The target is the ribonuclease P protein component from Gordonia.

Target sequence: MTAPRHRISRGSDFSRTLRTGVRVSARDFVLHASPVPPVWPDDSRIRRDVALHGGPWLGLIVSKAVGPAVTRHAVARRLRAAFTATMDSCPSPETYVVVRAHRSAAQRSSVELAEQLEAAWRHPRLAAGARR

Starting binder: MPDLKISDFAEEFEGLSPDQAEGLALTLARALSDEYDVEGPFENLTREEHAAMIRRTARELRAQ

Predicted complex (target, then binder):
Amino acid sequence: MTAPRHRISRGSDFSRTLRTGVRVSARDFVLHASPVPPVWPDDSRIRRDVALHGGPWLGLIVSKAVGPAVTRHAVARRLRAAFTATMDSCPSPETYVVVRAHRSAAQRSSVELAEQLEAAWRHPRLAAGARR
Amino acid sequence: MPDLKISDFAEEFEGLSPDQAEGLALTLARALSDEYDVEGPFENLTREEHAAMIRRTARELRAQ
């Protein structure tokens, strides 16, 4: 089972990544990515989730158009496995990542999704964000 | 059996910037919809926990 410490835990980080993150389209999903802020902008926090572990951190959105619940859970499992297998290739580990699966993801193995995710990590939009 | 709707959280949108409001709306459209499964901060929540997480999210965004 993938460790939950590589999951986005805050609704605000999820929401911001989805709205303002850079978008990278793959064949069977869209990836949204935003950097972890260097200082949490909220005055209420001394410690952040990211201080416990290196990133990147994952959120998933799987459309019910993908299929019945067992199929959607399988797609989520494959995407989590693909993320875990490829996350070291993410150009900036201090990144929140939200992946939105297309219905076509139901037809893909975790290896095929990992290949697409590996290509996404190399995409210029993500590399540009990693230059600092 | 009552479903949560985006309109149930109208007050939570007050005080957000346009980008923050749209981010929250996009998140809620997926997290509250029967059309999506969402993994992350909104997964495996009871109705009460869902409402609380949404309100916390709005508070966090306003503080940014």
């Amino acid at each position: 089972m993938t460790a939950p410490r590589h999951r986005i835990s805050r609704g605000s980080d999820f929401s911001r990544t989805l709205r303002t993150g850079v978008r990278v389209s793959a064949r069977d999903f869209v990836l949204h990515a935003s950097p972890v802020p260097p200082v949490w902008p909220d005055d209420s926090r001394i410690r952040r989730d990211v201080a416990l572990h290196g990133g990147p951190w994952l959120g998933l959105i799987v459309s019910k158009a993908v299929g019945p619940a067992v199929t959607r859970h399988a797609v989520a499992r494959r995407l989590r496995a693909a993320f875990t297998a490829t996350m070291d290739s993410c150009p900036s580990p201090e990144t929140y990542v939200v992946v939105r699966a297309h219905r076509s993801a139901a037809q893909r193995s975790s290896v095929e999704l990992a290949e697409q995710l590996e290509a996404a990590w190399r995409h210029p939009r993500l590399a540009a964000g990693a230059r600092r | 059996m009552p479903d949560l709707k985006i309109s149930d959280f109208a007050e939570e949108f007050e005080g957000l910037s346009p980008d923050q409001a749209e981010g929250l709306a996009l998140t809620l459209a997926r997290a509250l919809s029967d059309e999506y499964d969402v993994e992350g901060p909104f997964e495996n929540l009871t109705r009460e926990e869902h409402a609380a997480m949404i309100r916390r999210t709005a508070r966090e965004l306003r503080a940014q």

All structures and binding outcomes here are predictions from modeled interfaces, and none was measured.

The first candidate made the substitutions Tyr36→Asp/Gln64→Arg in the binder. Tyr36, on its strand, had rested against the target's Ile61 and Ser63, while the terminal Gln64 hydrogen-bonded to target Ser12 and touched target Pro41. Predicted affinity fell relative to the starting design, which remained the baseline. No reliable binding pose emerged, possibly because a small, charged aspartate made poor cover for an isoleucine.

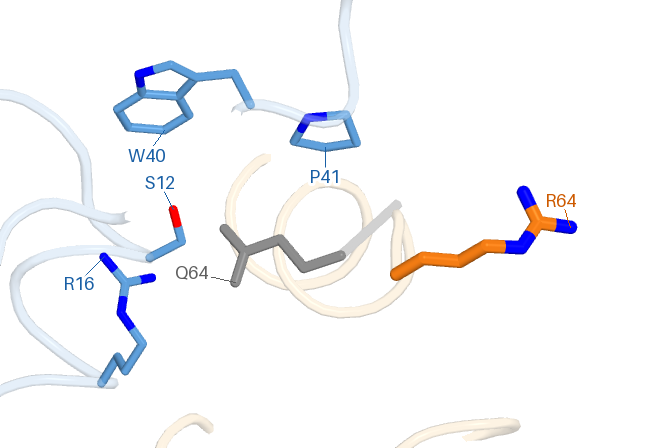
Gln64→Arg, with the old side chain in gray, the new one in orange, and target Ser12, Arg16, Trp40 and Pro41 in blue. Throughout, dashed lines are the polar contacts of just the one model drawn; the text follows the consensus of the predictions, so the two can differ.

Asp19→Phe/Asp37→Leu replaced two binder acids. Asp19, on the second helix, had formed a salt bridge with target Arg19; Asp37, on the strand, had formed one with target Arg72 and paired with the backbone of target Val62. The candidate ranked lower and could not be placed with confidence. Hydrophobic side chains cannot balance arginine's charge, a plausible cost at either site.

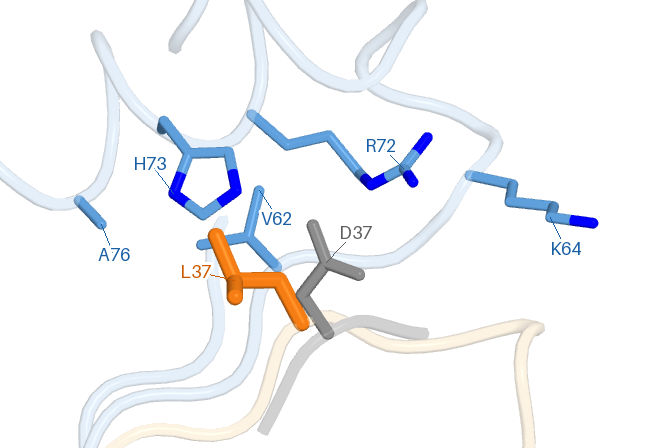
Asp37→Leu beside target Val62, Lys64 and Arg72.

Next came Leu24→Ser/Glu60→Tyr. The backbone of Leu24, in the binder's second helix, had hydrogen-bonded to target Ser15, and Glu60, in the third, had made a salt bridge to target Arg10 and a hydrogen bond to target Ser12. Computed binding went down, leaving the pose uncertain. Losing either the leucine's bulk or the glutamate's charge could have been responsible.

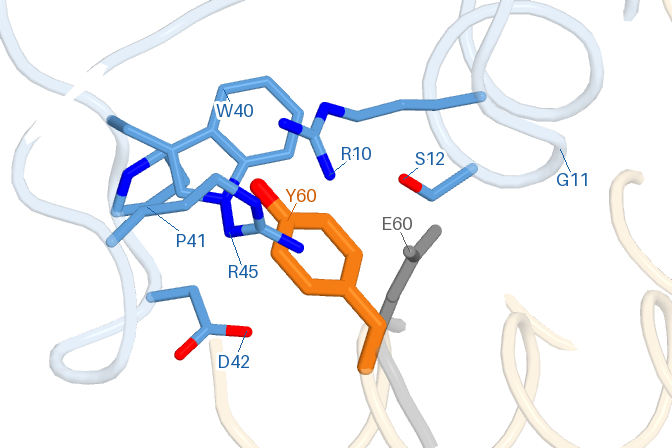
Glu60→Tyr overlaid on the earlier pose, near target Arg10, Gly11 and Ser12.

Leu61→Arg changed a third-helix residue that lay against target Ser12. It was predicted to be deleterious, and no dependable complex resulted. A positive charge may have been unwelcome beside this arginine-rich stretch of the target.

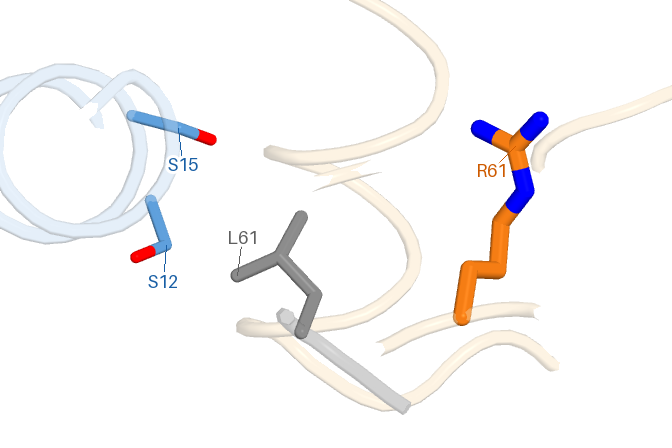
Leu61→Arg superimposed on the earlier pose, with target Ser12 and Ser15.

Leu24→Phe put an aromatic ring on the binder residue whose backbone bonded to target Ser15. Predicted affinity rose sharply, and this candidate became the baseline. Phe24 made the same backbone bond, so the contacts do not explain the gain. Perhaps the larger hydrophobic side chain steadied the helix within the binder's own fold.

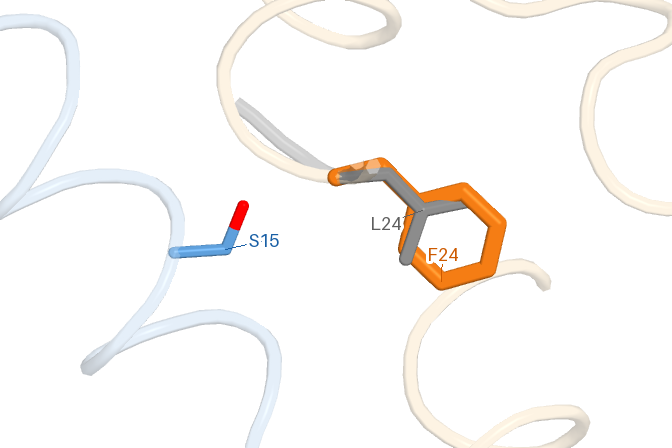
Leu24→Phe next to target Ser15.

One helical turn along, Thr27→Phe altered a residue that nestled against target Phe14. This candidate ranked far below the new baseline. Its placement was unresolved, but a likely reading is that the ring was too large for a space that suited threonine.

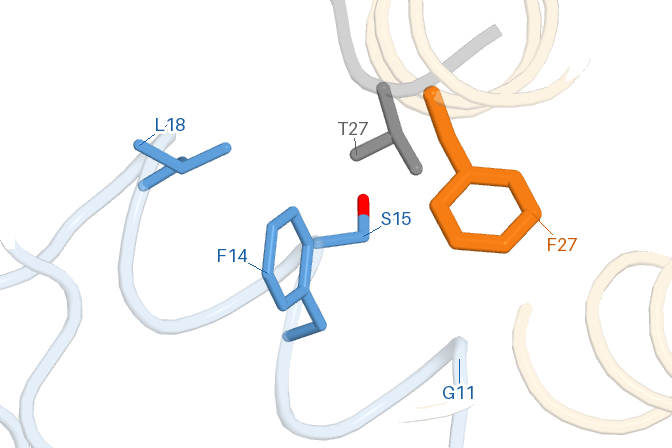
Thr27→Phe among target Gly11, Phe14, Ser15 and Leu18.

Thr27→Phe/Tyr36→Asp changed both the binder's contact with target Phe14 and its cover over target Ile61 and Ser63. Computed binding dropped steeply, with no convincing pose. Phe27 alone had already produced a large drop, so the aspartate's share was unclear.

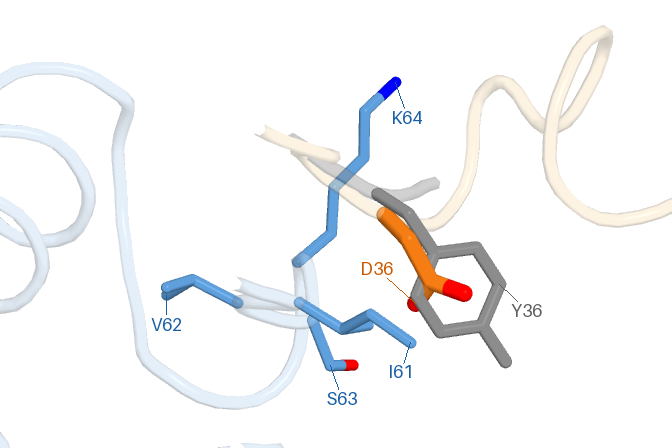
Tyr36→Asp alongside target Ile61, Val62, Ser63 and Lys64.

Asp19→Glu/Glu35→Asp lengthened one binder acid and shortened another. Asp19 had paired with target Arg19, and Glu35, in the loop before the strand, had made a backbone-to-backbone hydrogen bond with target Lys64. The combination was predicted to be strongly deleterious. Asp35 kept the backbone bond, whereas Glu19 only grazed the arginine. The lost salt bridge may have contributed, a reminder that keeping a charge does not guarantee keeping its geometry.

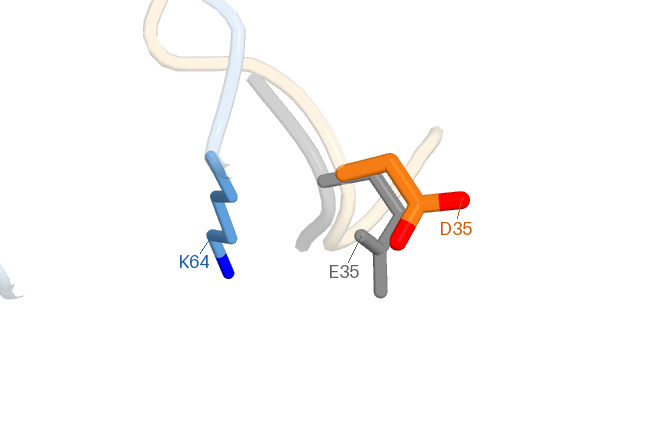
Glu35→Asp beside target Lys64.

In Phe24→Trp/Tyr36→Gly, the binder residue bonded to target Ser15 grew, while the one lying on target Ile61 and Ser63 shrank. Predicted affinity fell a long way, and the model offered no trustworthy arrangement. Glycine could have loosened the strand as well as removing its packing, or tryptophan could have overfilled its site.

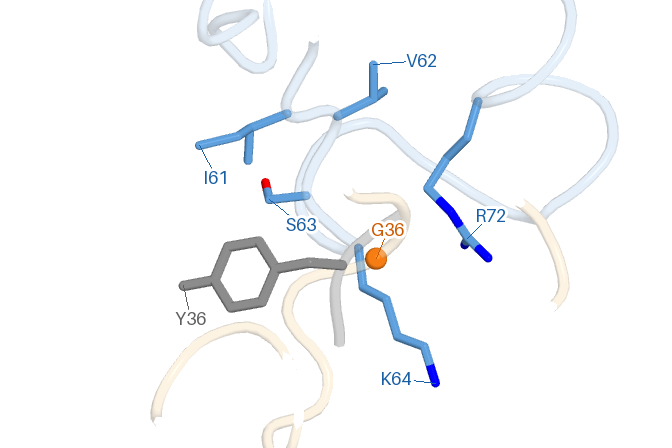
Tyr36→Gly with target Ile61, Ser63 and their neighbors.

Glu39→Asp/Ala63→Phe followed. On the binder's strand, Glu39 had leaned on target Leu60, paired with its backbone and formed a salt bridge with target Arg80; Ala63, ending the third helix, had just brushed target Pro41. The candidate ranked much lower and lacked a clear pose. The shorter acid may have struggled to reach the arginine, though the added ring could also have mattered.

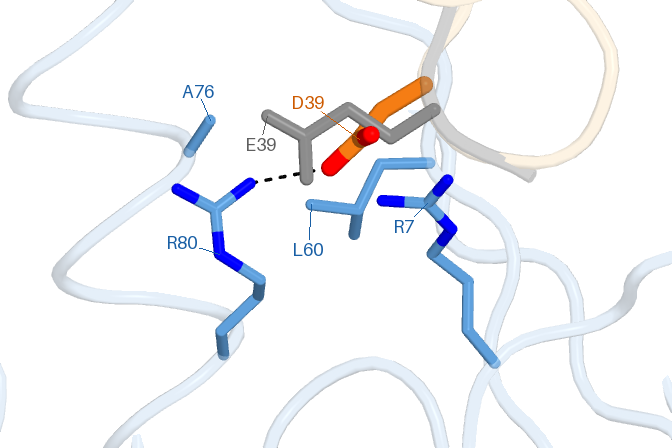
Glu39→Asp near target Arg7, Leu60, Ala76 and Arg80.

Asp19→Trp/Glu39→Asp changed the binder's salt-bridge partners for target Arg19 and Arg80. Computed binding went down markedly, and the new contacts could not be established. Asp39 had now appeared in two large losses, but here tryptophan also removed a charge, so neither substitution could be singled out.

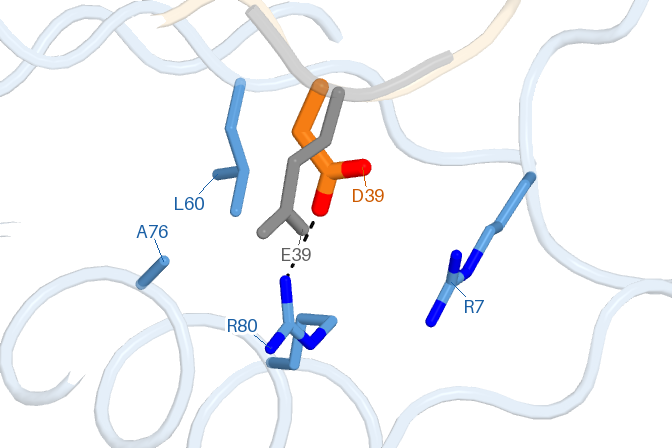
Glu39→Asp and the surrounding target residues, including Leu60 and Arg80.

Glu39→Thr changed only the strand residue facing target Leu60 and Arg80. It ranked lower than the baseline. Thr39 preserved the packing and backbone pairing with Leu60 and even added a hydrogen bond to that residue's backbone, but the salt bridge was gone. This suggests that a long, negative side chain was worth more here than the extra bond.

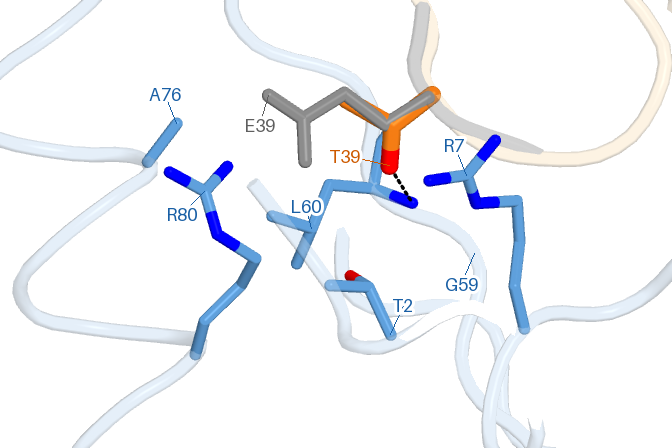
Glu39→Thr with target Arg7, Gly59, Leu60 and Arg80.

Glu22→Tyr/Glu39→Ser replaced that same partner of target Arg80 along with Glu22, a second-helix residue that lay against target Arg19 in a salt bridge. Predicted affinity fell heavily. No pose was reliable, and removing two acids from a binder facing so many arginines was a plausible cause.

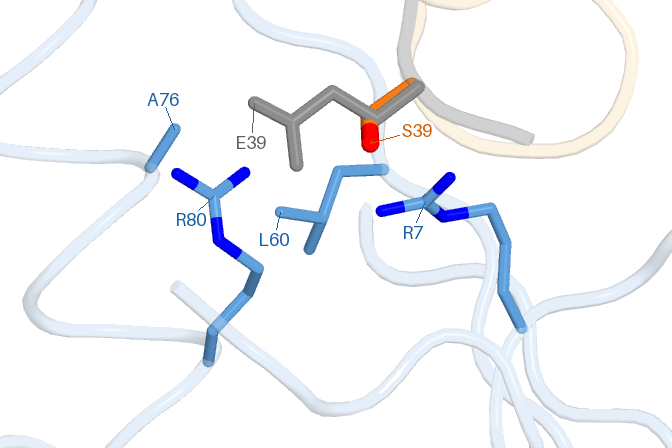
Glu39→Ser beside target Arg7, Leu60 and Arg80.

Two binder loops changed in Glu35→Asp/Phe42→Met. Glu35 had bonded to the backbone of target Lys64, and Phe42 had sat against target Gly11. The pair was predicted to be highly deleterious. Without a credible complex the reason stayed open, although Asp35 had featured in an earlier large loss and might have altered the loop's preferred shape.

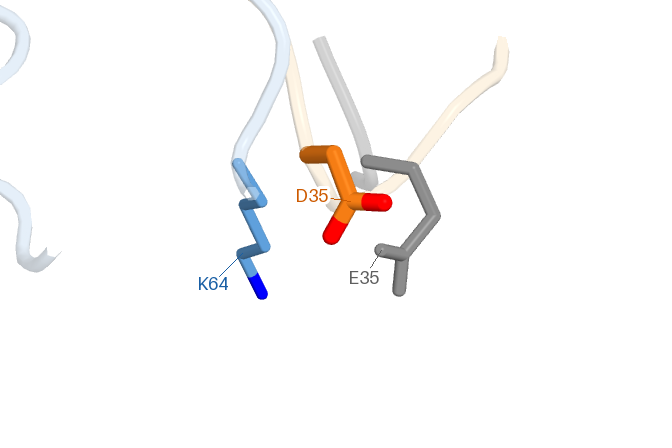
Glu35→Asp laid onto the earlier pose, next to target Lys64.

Ala63→Ile enlarged the binder residue that skimmed target Pro41. The substitution was predicted to be neutral and was not kept. Ile63 made only glancing contact with target Pro41 and Asp42, probably too little for its extra bulk to count.

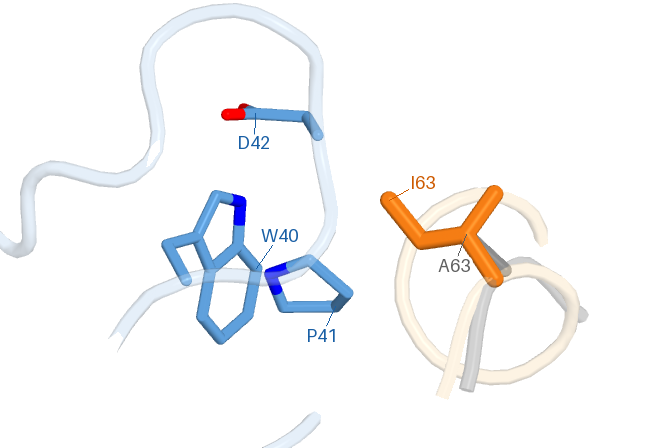
Ala63→Ile near target Trp40, Pro41 and Asp42.

Glu35→Asn/Met53→Glu removed an acid from the loop bonded to target Lys64 and added one to the third helix, where Met53 had lightly touched target Ser9 and Gly11. Computed binding went up, and both substitutions joined the baseline. Asn35 retained the backbone bond, while Glu53 gained a hydrogen bond to the backbone of target Gly11. Nearby, binder Thr57 took over from Glu60 in packing against target Ser12, and binder Phe42 lost its packing on Gly11. The new polar contact may have helped, but neither substitution was tested alone.

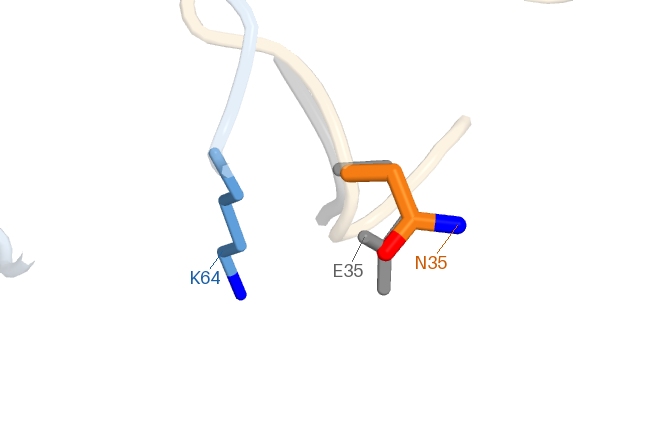
Glu35→Asn alongside target Lys64.

Asn35→Leu/Glu60→Tyr changed the binder's backbone partner for target Lys64 and the acid that engaged target Arg10 and Ser12. The result ranked far lower, with no well-defined pose. As with the earlier Tyr60 candidate, losing the salt bridge was a reasonable suspect, though leucine may also have suited the loop poorly.

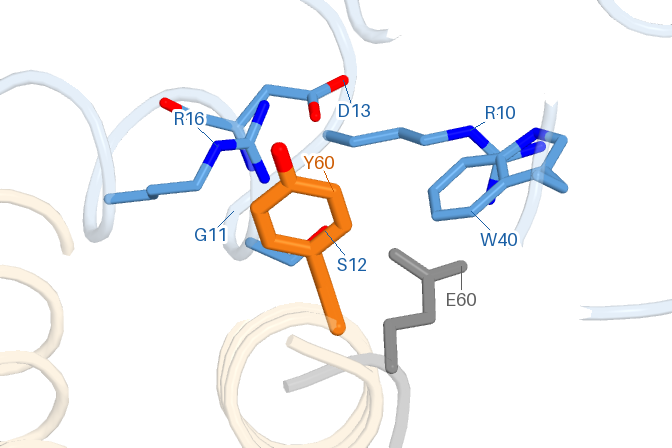
Glu60→Tyr placed on the earlier pose, among target Arg10, Ser12, Asp13 and Arg16.

Gly40→Tyr/Glu53→Ser involved a binder loop glycine at the fringe of target Arg7 and Ile8, plus the glutamate bonded to target Gly11. Predicted affinity dropped sharply, and the binder's position was uncertain. The loop may have needed glycine's flexibility, and serine may have been too short to keep the hydrogen bond.

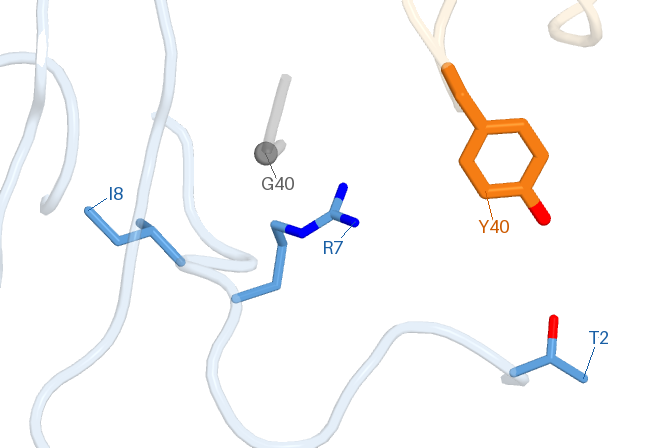
Gly40→Tyr overlaid on the earlier pose, with target Thr2, Arg7 and Ile8.

Arg30→Tyr/Asn35→Gln altered the binder's second helix and the following loop. Arg30 had rested on target Ile61, close to the likewise positive target Arg100, and Asn35 had held the backbone bond to target Lys64. The pair was predicted to be beneficial and became the baseline. Tyr30 packed against target Leu18, Ile61 and Arg100 and hydrogen-bonded to that arginine, while Gln35 kept the backbone bond. Trading charge repulsion for broader packing was a likely explanation, although a contribution from glutamine could not be excluded.

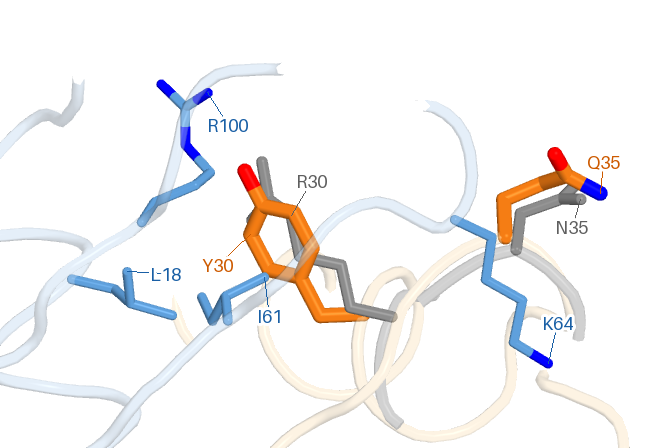
Arg30→Tyr/Asn35→Gln with target Leu18, Ile61, Lys64 and Arg100.

That candidate was the best overall. Carrying Leu24→Phe/Arg30→Tyr/Glu35→Gln/Met53→Glu, it ranked far above the start and had a confidently predicted interface.

Final binder: MPDLKISDFAEEFEGLSPDQAEGFALTLAYALSDQYDVEGPFENLTREEHAAEIRRTARELRAQ

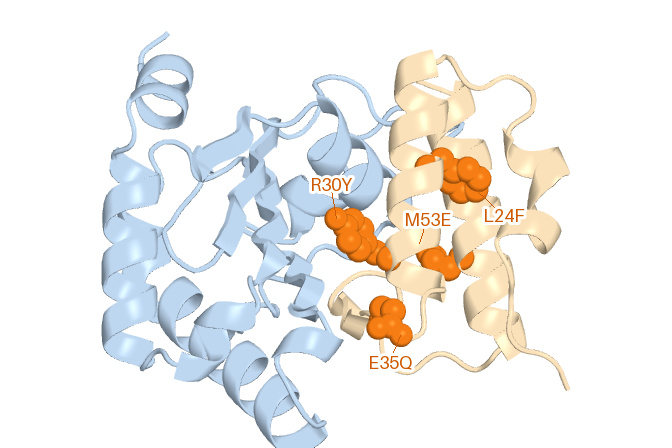
The whole final complex, with the target in pale blue, the binder in pale orange, and side chains that differ from the start as orange spheres.

Against this target, the predictions favored a binder that paired its strand with the backbone of target Leu60 and Val62 and met the surrounding arginines with acids. Binder Asp19 and Glu22 served target Arg19, Asp37 served target Arg72, Glu39 and Glu43 served target Arg7, and Glu60 served target Arg10. Glu39 also reached target Arg80, and had the most direct support from a single substitution.

Among the binder's other positions, the models preferred phenylalanine at 24, a compact threonine at 27 against target Phe14, and leucine over arginine at 61. The best design also covered target Phe14 with its own Val38 and Pro41. With less certainty, since they were only varied in pairs, the predictions favored tyrosines at 30 and 36 over target Ile61, a neutral amide at 35, glycine at 40 and glutamate at 53. They argued against placing positive charge near the target's arginines, crowding position 27, stripping the ring from position 36, and removing or resizing the acids that formed salt bridges.